# Editing a minibinder against cell division protein ZapA

The target is cell division protein ZapA from Pseudomonadota: MGQVTVTLNGRTYRLRCDDGEEQRLLALADYVREKVDGLVREFGQIGEDRLLLMACLLLSDELFECREQLLHGGRRPDYRDAAGGSSDRVRSAAR

The starting design is this minibinder: MSERERAKEAGREVLRLIERAAGERSPVRAALLDLAFLAFLEEVDRRPEEEVERFYREYLRRLRAALARNPEYAEVREELRRQ

The two are predicted to dock like this:
């Protein structure tokens, strides 16, 4: 049983993992920490729970963007409803 | 208007300026700004009245420093300097 230690916004976490997975888990934690650190730089210490929620929203947005690019070959759909129609259909504003 | 009420109104106006500068077409960015504003409101309500102005000035100073590295916020930085 492996274990890694992660420090994120001044708090330390001990995480268990399968042997050989330590570097992957550290890389994942580093990515999350970078999001939290950026949010602290921009907004300050606005509460650990709030910072983590904001980090999750950023990560989810990146995930959705990556999934969109894989489904559409990296092309941004640039579409609007037909003239005269209004629609609550989902619109994509991929980068 | 109490000091607390003034700080809340001023904070709301600052976040409106940031929202306009950042572009209104990013739902995730808008949600982040809303969460940051709620944190600001909670802190204003938590602090004693005599500390509210100091808290607000420090909040603006930190925010201005954070915005300094982002060219898209140049108009926001200028407006904050005037206030």
């Amino acid at each position: 049983m492996g274990q890694v230690t992660v420090t994120l916004n001044g708090r330390t976490y001990r995480l268990r993992c399968d042997d050989g997975e330590e570097q992957r888990l550290l890389a994942l934690a580093d990515y999350v920490r970078e999001k939290v650190d950026g949010l602290v730089r921009e907004f300050g210490q606005i509460g650990e729970d709030r910072l983590l929620l904001m980090a999750c929203l950023l990560l989810s947005d990146e995930l959705f963007e990556c999934r969109e690019q894989l489904l559409h070959g990296g092309r941004r759909p640039d579409y609007r409803d037909a003239a005269g129609g209004s629609s609550d259909r989902v619109r994509s504003a991929a980068r | 208007m109490s000091e607390r009420e003034r700080a809340k109104e001023a904070g709301r106006e600052v976040l409106r300026l940031i929202e306009r500068a950042a572009g209104e077409r990013s739902p995730v960015r808008a949600a982040l700004l809303d969460l940051a504003f709620l944190a600001f409101l909670e802190e204003v309500d938590r602090r004693p009245e005599e500390e509210v102005e100091r808290f607000y000035r420090e909040y603006l100073r930190r925010l201005r420093a954070a915005l300094a590295r982002n060219p898209e916020y140049a108009e926001v930085r200028e407006e904050l300097r005037r206030q």

All structures and binding effects described here are computed, and none has been checked by experiment.

## The binder's second helix

Q: What comes of changing L to Y at position 35? The starting design has no reliable placement on ZapA, so no contacts can be assigned to its L35.

A: Predicted affinity decreases. The mutant's placement is just as uncertain, leaving no contacts to explain why. The starting sequence remains the working design.

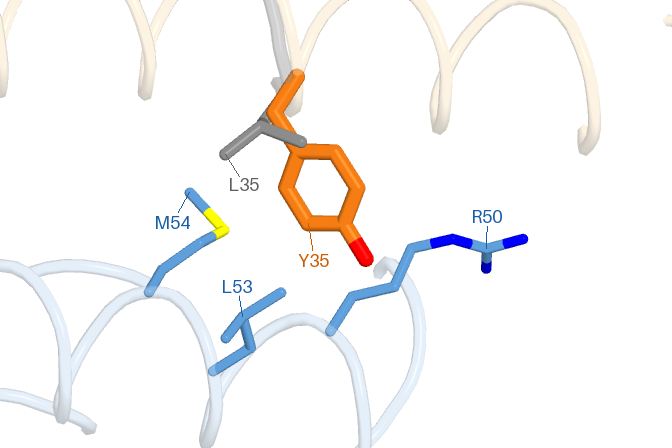
L to Y at position 35 with target R50, L53 and M54; close-ups show the old side chain in gray, the new in orange and target residues in blue. Dashes in these pictures mark polar contacts in a single prediction; the text goes by what most predictions agree on, which may be fewer bonds.

Q: How does R to I at position 29 fare, where the arginine has no known partner?

A: The modelled interaction gets weaker, and the edit is dropped. A positive charge has given way to a branched hydrocarbon, but with the binding position still unresolved, the cause is unclear.

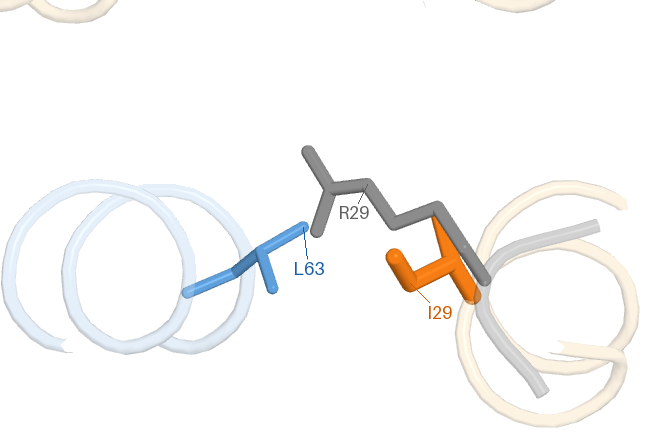
R to I at position 29, with target L63.

Q: What about R to V at position 29 together with E to D at position 42? Neither original residue has an established contact.

A: The pair lowers predicted affinity and is discarded. Both side chains are shorter, the binder still has no dependable pose, and the effects cannot be separated.

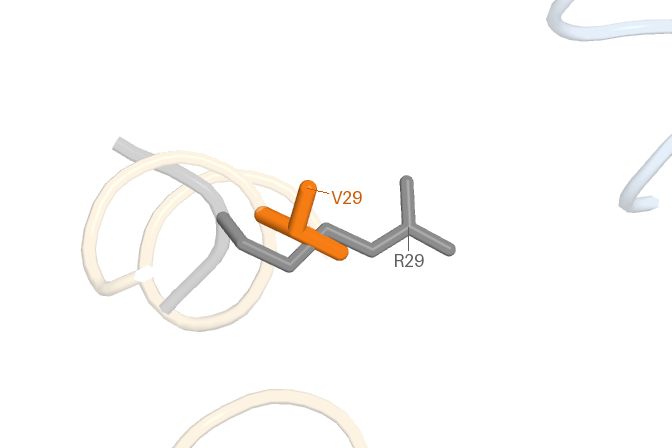
R to V at position 29, with no target residue near enough to draw.

Q: Suppose the binder's glutamate, its contacts still unknown, changes alone: E to P at position 42?

A: This mutant has a weaker modelled interaction and is set aside. Proline lacks the backbone NH that helices use for hydrogen bonding and may disturb this one, though there is no trustworthy pose to support that idea.

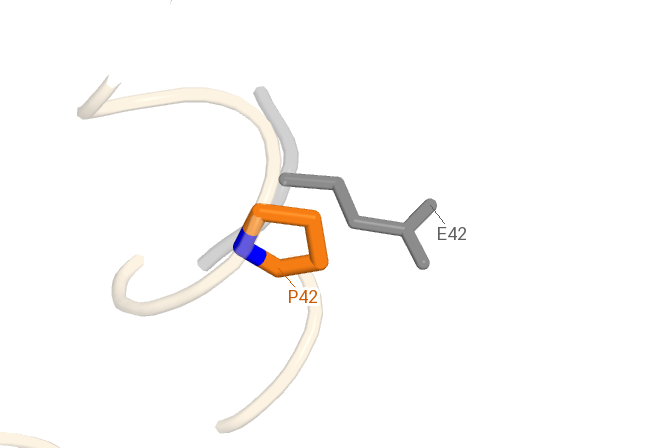
E to P at position 42, with no target residue within drawing range.

Q: What does L to R at position 32 do, replacing a leucine with no defined contacts?

A: Predicted affinity falls, so the leucine stays. Adding a long, charged side chain leaves the binder's placement in doubt, and no contact accounts for the loss.

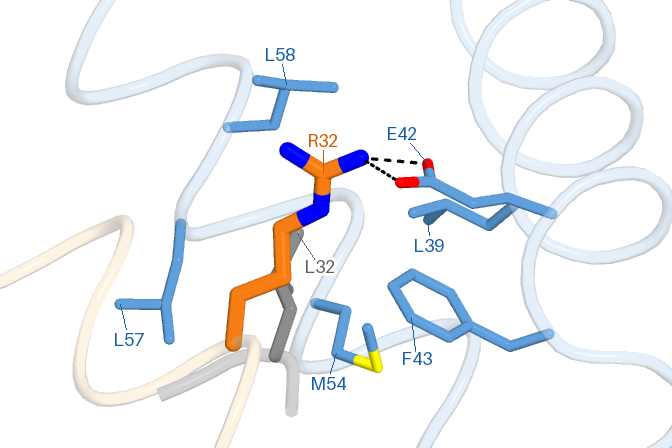
L to R at position 32, with target residues including E42, F43, M54 and L58.

Q: And L to Y at position 33, the neighbouring leucine, which also has no assigned partner?

A: The modelled interaction gets much stronger, and this mutant becomes the working design. The binder now takes a well-defined position, with Y33 against target F43. Binder L32 and A36 also meet F43, so the new aromatic ring probably helps complete a nonpolar pocket around that phenylalanine.

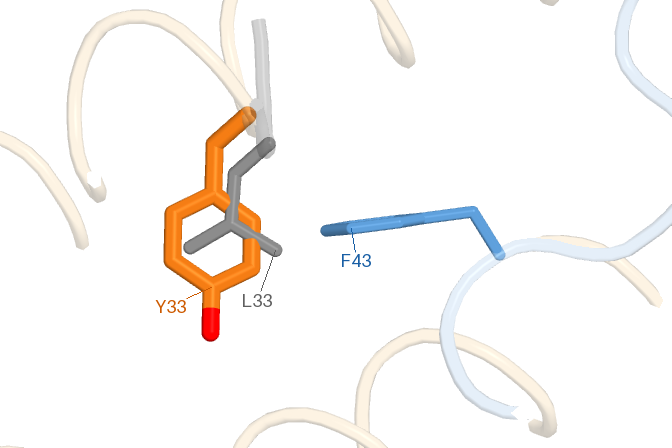
L to Y at position 33, with target F43.

Q: Binder L32 lies against target F43, M54 and L58. What follows from L to N at position 32?

A: Predicted affinity decreases, and the edit is not kept. Of those partners, N32 retains only M54. The binder shifts, bringing its V28 onto target L57. A polar amide is probably a poor substitute for leucine on such a greasy patch.

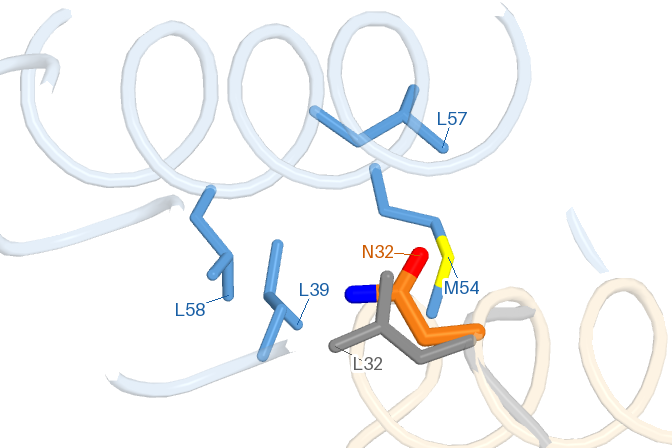
L to N at position 32, with target L39, M54, L57 and L58.

Q: Binder A36 rests on target F43. What is the effect of A to P at position 36?

A: The modelled interaction becomes far weaker, so alanine is retained. The mutant has no reliable placement on the target. Proline likely distorts the helix just where it meets F43, which could also displace binder L32 and Y33.

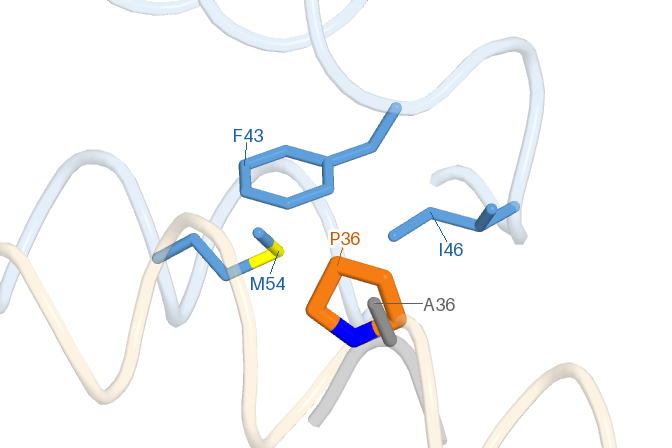
A to P at position 36, with target F43, I46 and M54.

## Across the binder's helices and loops

Q: What happens with L to V at position 32 plus R to N at position 62? L32 covers target F43, M54 and L58, while R62, in the binder's third helix, touches target G44.

A: Predicted affinity drops sharply, and both edits are rejected. The binder loses its defined pose. Valine is shorter than leucine and less comfortable in a helix, and asparagine lacks arginine's reach and charge, so either or both could be responsible.

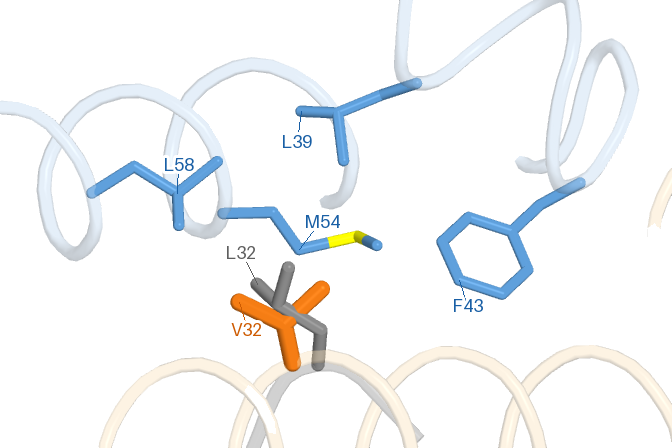
L to V at position 32, with target L39, F43, M54 and L58.

Q: Back in the second helix, A39 sits against target I46 and R50. How does A to Q at position 39 compare?

A: Predicted affinity is about the same, and the working design keeps alanine. Q39 meets the same partners, while binder Y33 gains a hydrogen bond to target E42. The site seems to have room for a longer polar side chain without rewarding it.

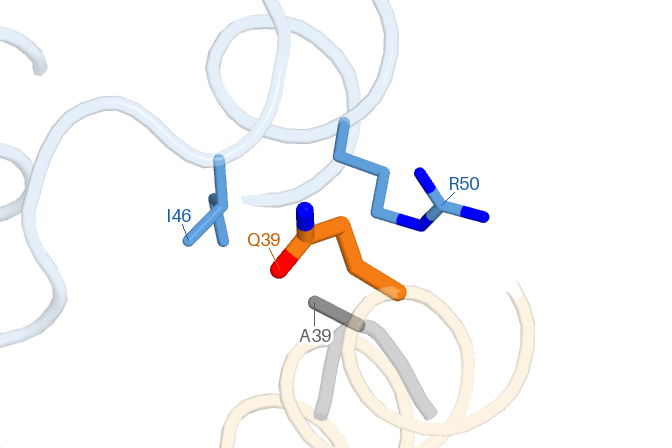
A to Q at position 39, with target I46 and R50.

Q: Binder E72 lies in a loop and has no persistent contact with ZapA. What does E to Q at position 72 bring?

A: The modelled interaction is essentially unchanged, and the edit is left behind. Although the binder moves, Q72 finds no lasting partner either. This charge probably matters little to the interface.

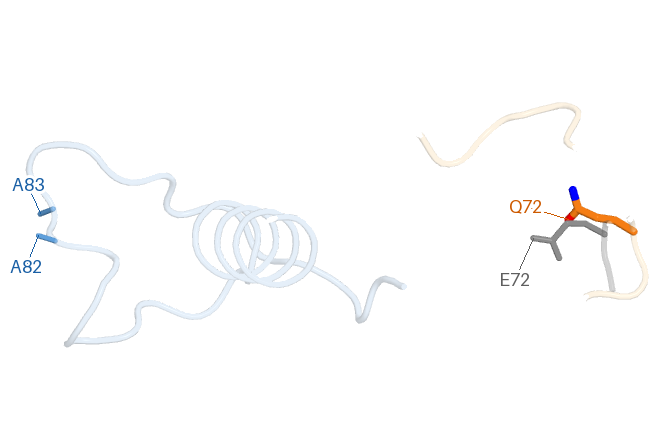
E to Q at position 72, with target A82 and A83.

Q: Binder R29 forms a salt bridge with target E42, and binder R62 touches target G44. What if R to F at position 29 accompanies R to M at position 62?

A: Predicted affinity goes down, so both arginines stay. In a shifted pose, F29 lies against target V90, M62 meets target F43, and binder R69 takes over the pairing with target E42. The new contacts apparently fail to make up for the arginines, though neither edit can be singled out.

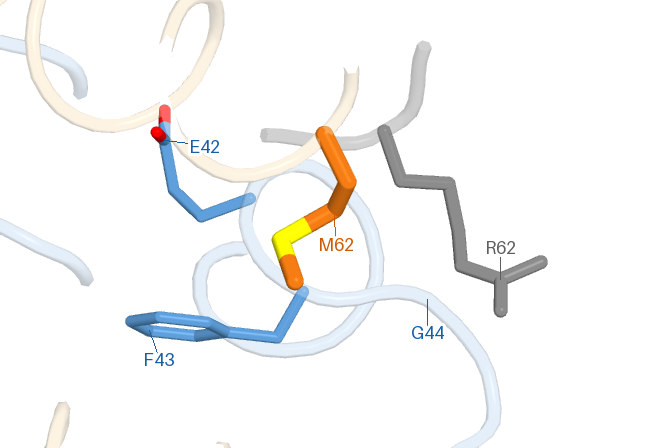
R to M at position 62, with target E42, F43 and G44.

Q: How does L to R at position 32 behave alongside A to G at position 39? The leucine contacts target F43, M54 and L58, and the alanine contacts target I46 and R50.

A: The modelled interaction weakens, and the mutant is dropped. R32 keeps L58 and forms a salt bridge with target E42, which binder R29 loses. G39 only grazes its partners. As the pose shifts, binder Y33 hydrogen-bonds to target E42, binder E43 meets target I46, and binder Y59 meets target F43.

One salt bridge has merely replaced another, while packing thins at both edited sites. That plausibly explains the loss, and glycine may also loosen the helix.

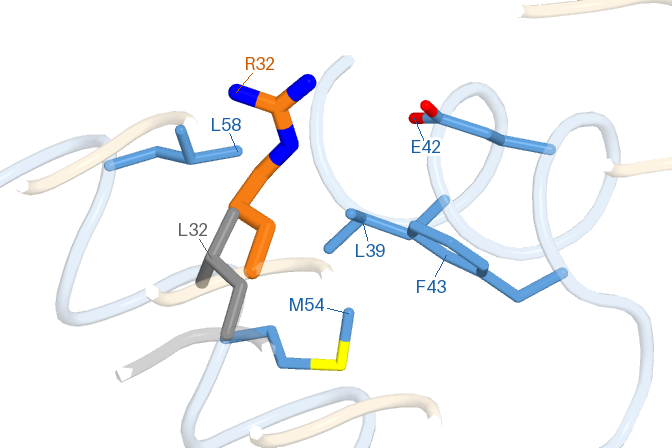
L to R at position 32, with target L39, E42, F43, M54 and L58.

Q: What is the result of R to M at position 25, a binder loop residue with no regular partner?

A: Predicted affinity holds roughly level, and the working design stands. M25 just brushes target Y79. The binder repositions, so that its V28 meets target L57 and its Y33 hydrogen-bonds to target E42, while its A66 leaves that glutamate. These gains and losses may simply cancel.

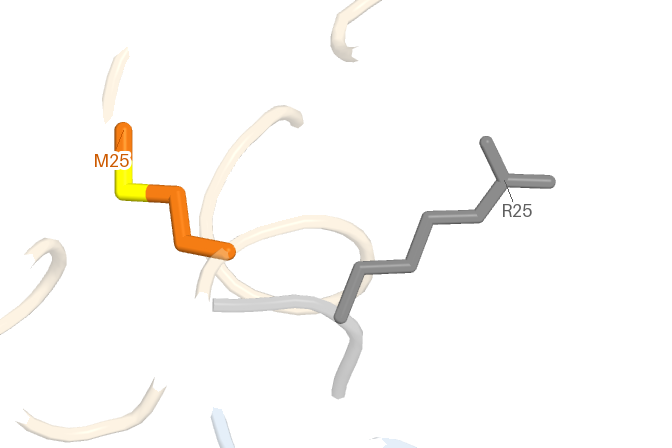
R to M at position 25, with no target residue close enough to show.

## Around target residues 41 to 50

Q: In the binder's third helix, A66 rests against target E42. What does A to S at position 66 do?

A: Predicted affinity increases, making this mutant the working design. S66 preserves the contact and adds a hydrogen bond to target E42. Binder R62 also gains a hydrogen bond to the backbone of target R41, and binder V28 settles on target L57. Serine probably suits the spot because it offers the carboxylate a donor while adding little bulk.

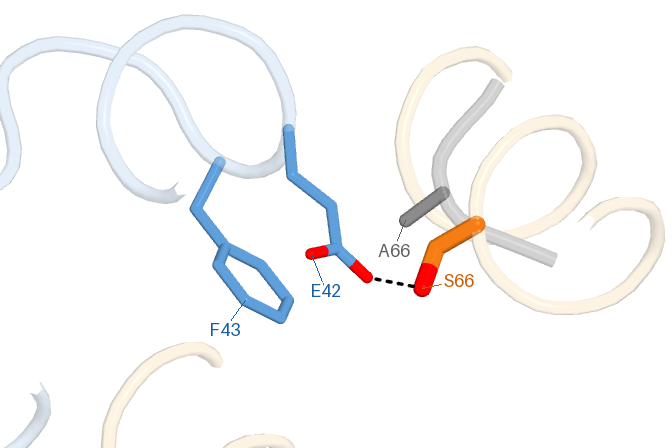
A to S at position 66, with target E42 and F43.

Q: Binder Y33 leans on target F43. What follows Y to R at position 33?

A: The modelled interaction gets much weaker, so tyrosine stays. R33 makes no sustained contact, and the hydrogen bonds from binder R62 and S66 disappear too. Since both leucine and arginine do much worse here, the aromatic ring likely anchors a pose on which the third helix's contacts depend.

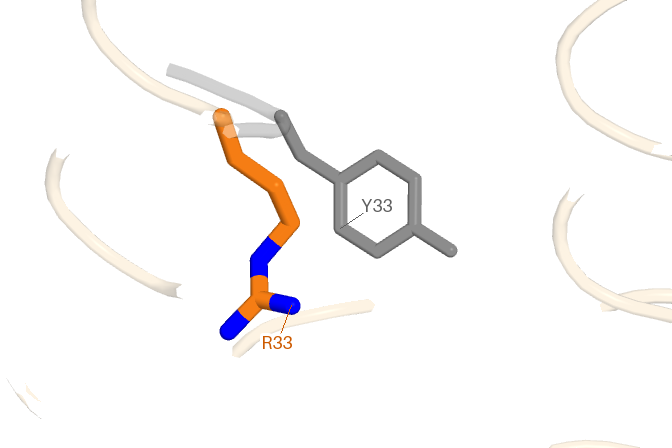
Y to R at position 33, with no target residue near enough to appear.

Q: Binder R62 hydrogen-bonds to the backbone of target R41 and lies against target F43 and G44. How does R to D at position 62 turn out?

A: There is a large decrease in predicted affinity, and the edit is discarded. The pose shifts, and D62 has no stable hold on the target. Aspartate is short and cannot donate the hydrogen bond, and nearby target E42 may repel it. Arginine's length and donor groups probably both matter, consistent with the losses in the double mutants carrying asparagine or methionine here.

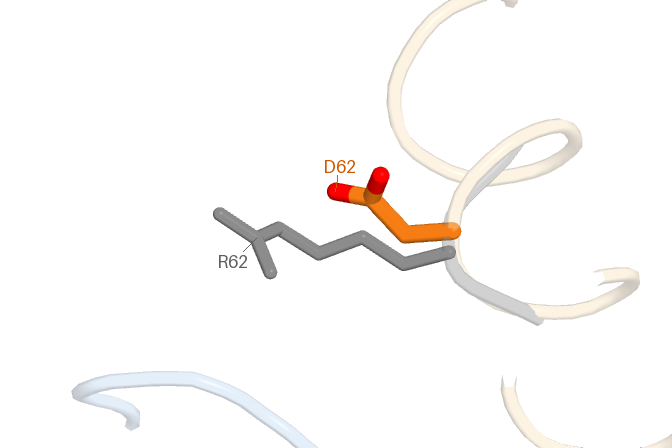
R to D at position 62, with no target residue close enough to draw.

Q: What about S to H at position 26, in a binder loop, with L to E at position 38, in the second helix? Neither original residue consistently touches ZapA.

A: The modelled interaction gets stronger, and both edits enter the working design. H26 has no regular partner, and E38 makes only glancing contact with target R50. A negative charge near that arginine may help, but such sparse contacts do not settle the cause, and neither edit was tried alone.

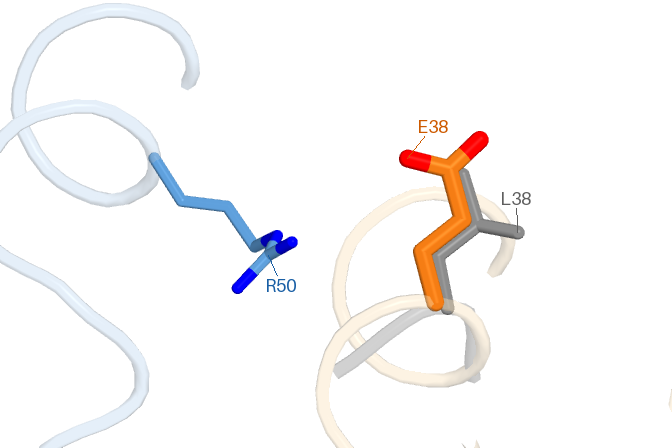
L to E at position 38, with target R50.

## The whole interface

The best design overall carries S to H at position 26, L to Y at position 33, L to E at position 38 and A to S at position 66. Its predicted affinity is far higher than the starting design's, and its interface is modelled with confidence.

Its sequence is: MSERERAKEAGREVLRLIERAAGERHPVRAALYDLAFEAFLEEVDRRPEEEVERFYREYLRRLRASLARNPEYAEVREELRRQ

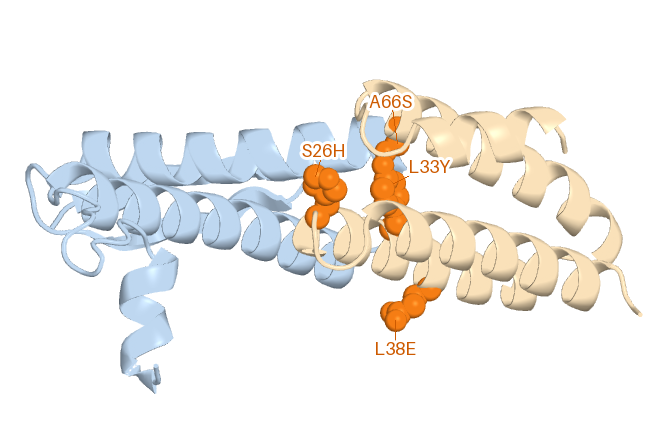
The final complex, with the target in pale blue, the binder in pale orange and side chains that differ from the start as orange spheres.

Q: What does ZapA want from a binder?

A: The predictions favor a helix that covers target F43 and the nonpolar patch beside it. Around F43, that means an aromatic tyrosine at binder position 33, a small, helix-friendly alanine at 36, and leucine at 32, which also reaches target M54 and L58. Binder V28 extends the packing to target L57, L58 and D61. Binder L35 lies against target R50, L53 and M54, and its backbone hydrogen-bonds to R50. Position 39, facing target I46 and R50, accepts alanine or glutamine.

Around this core, the models favor complementary polar groups. Target E42 takes a salt bridge from binder R29 and a hydrogen bond from binder S66. Target R50 pairs with the binder's own E42, with binder E38 nearby. A long, donor-rich arginine at binder position 62 reaches the backbone of target R41 while lying against F43.

The predictions argue against proline in the contact helix, polar or charged replacements for binder L32, losing the ring at position 33, and an acidic residue at 62. Mutants that give up binder R29 also fare worse, although those comparisons involve uncertain poses or a second edit.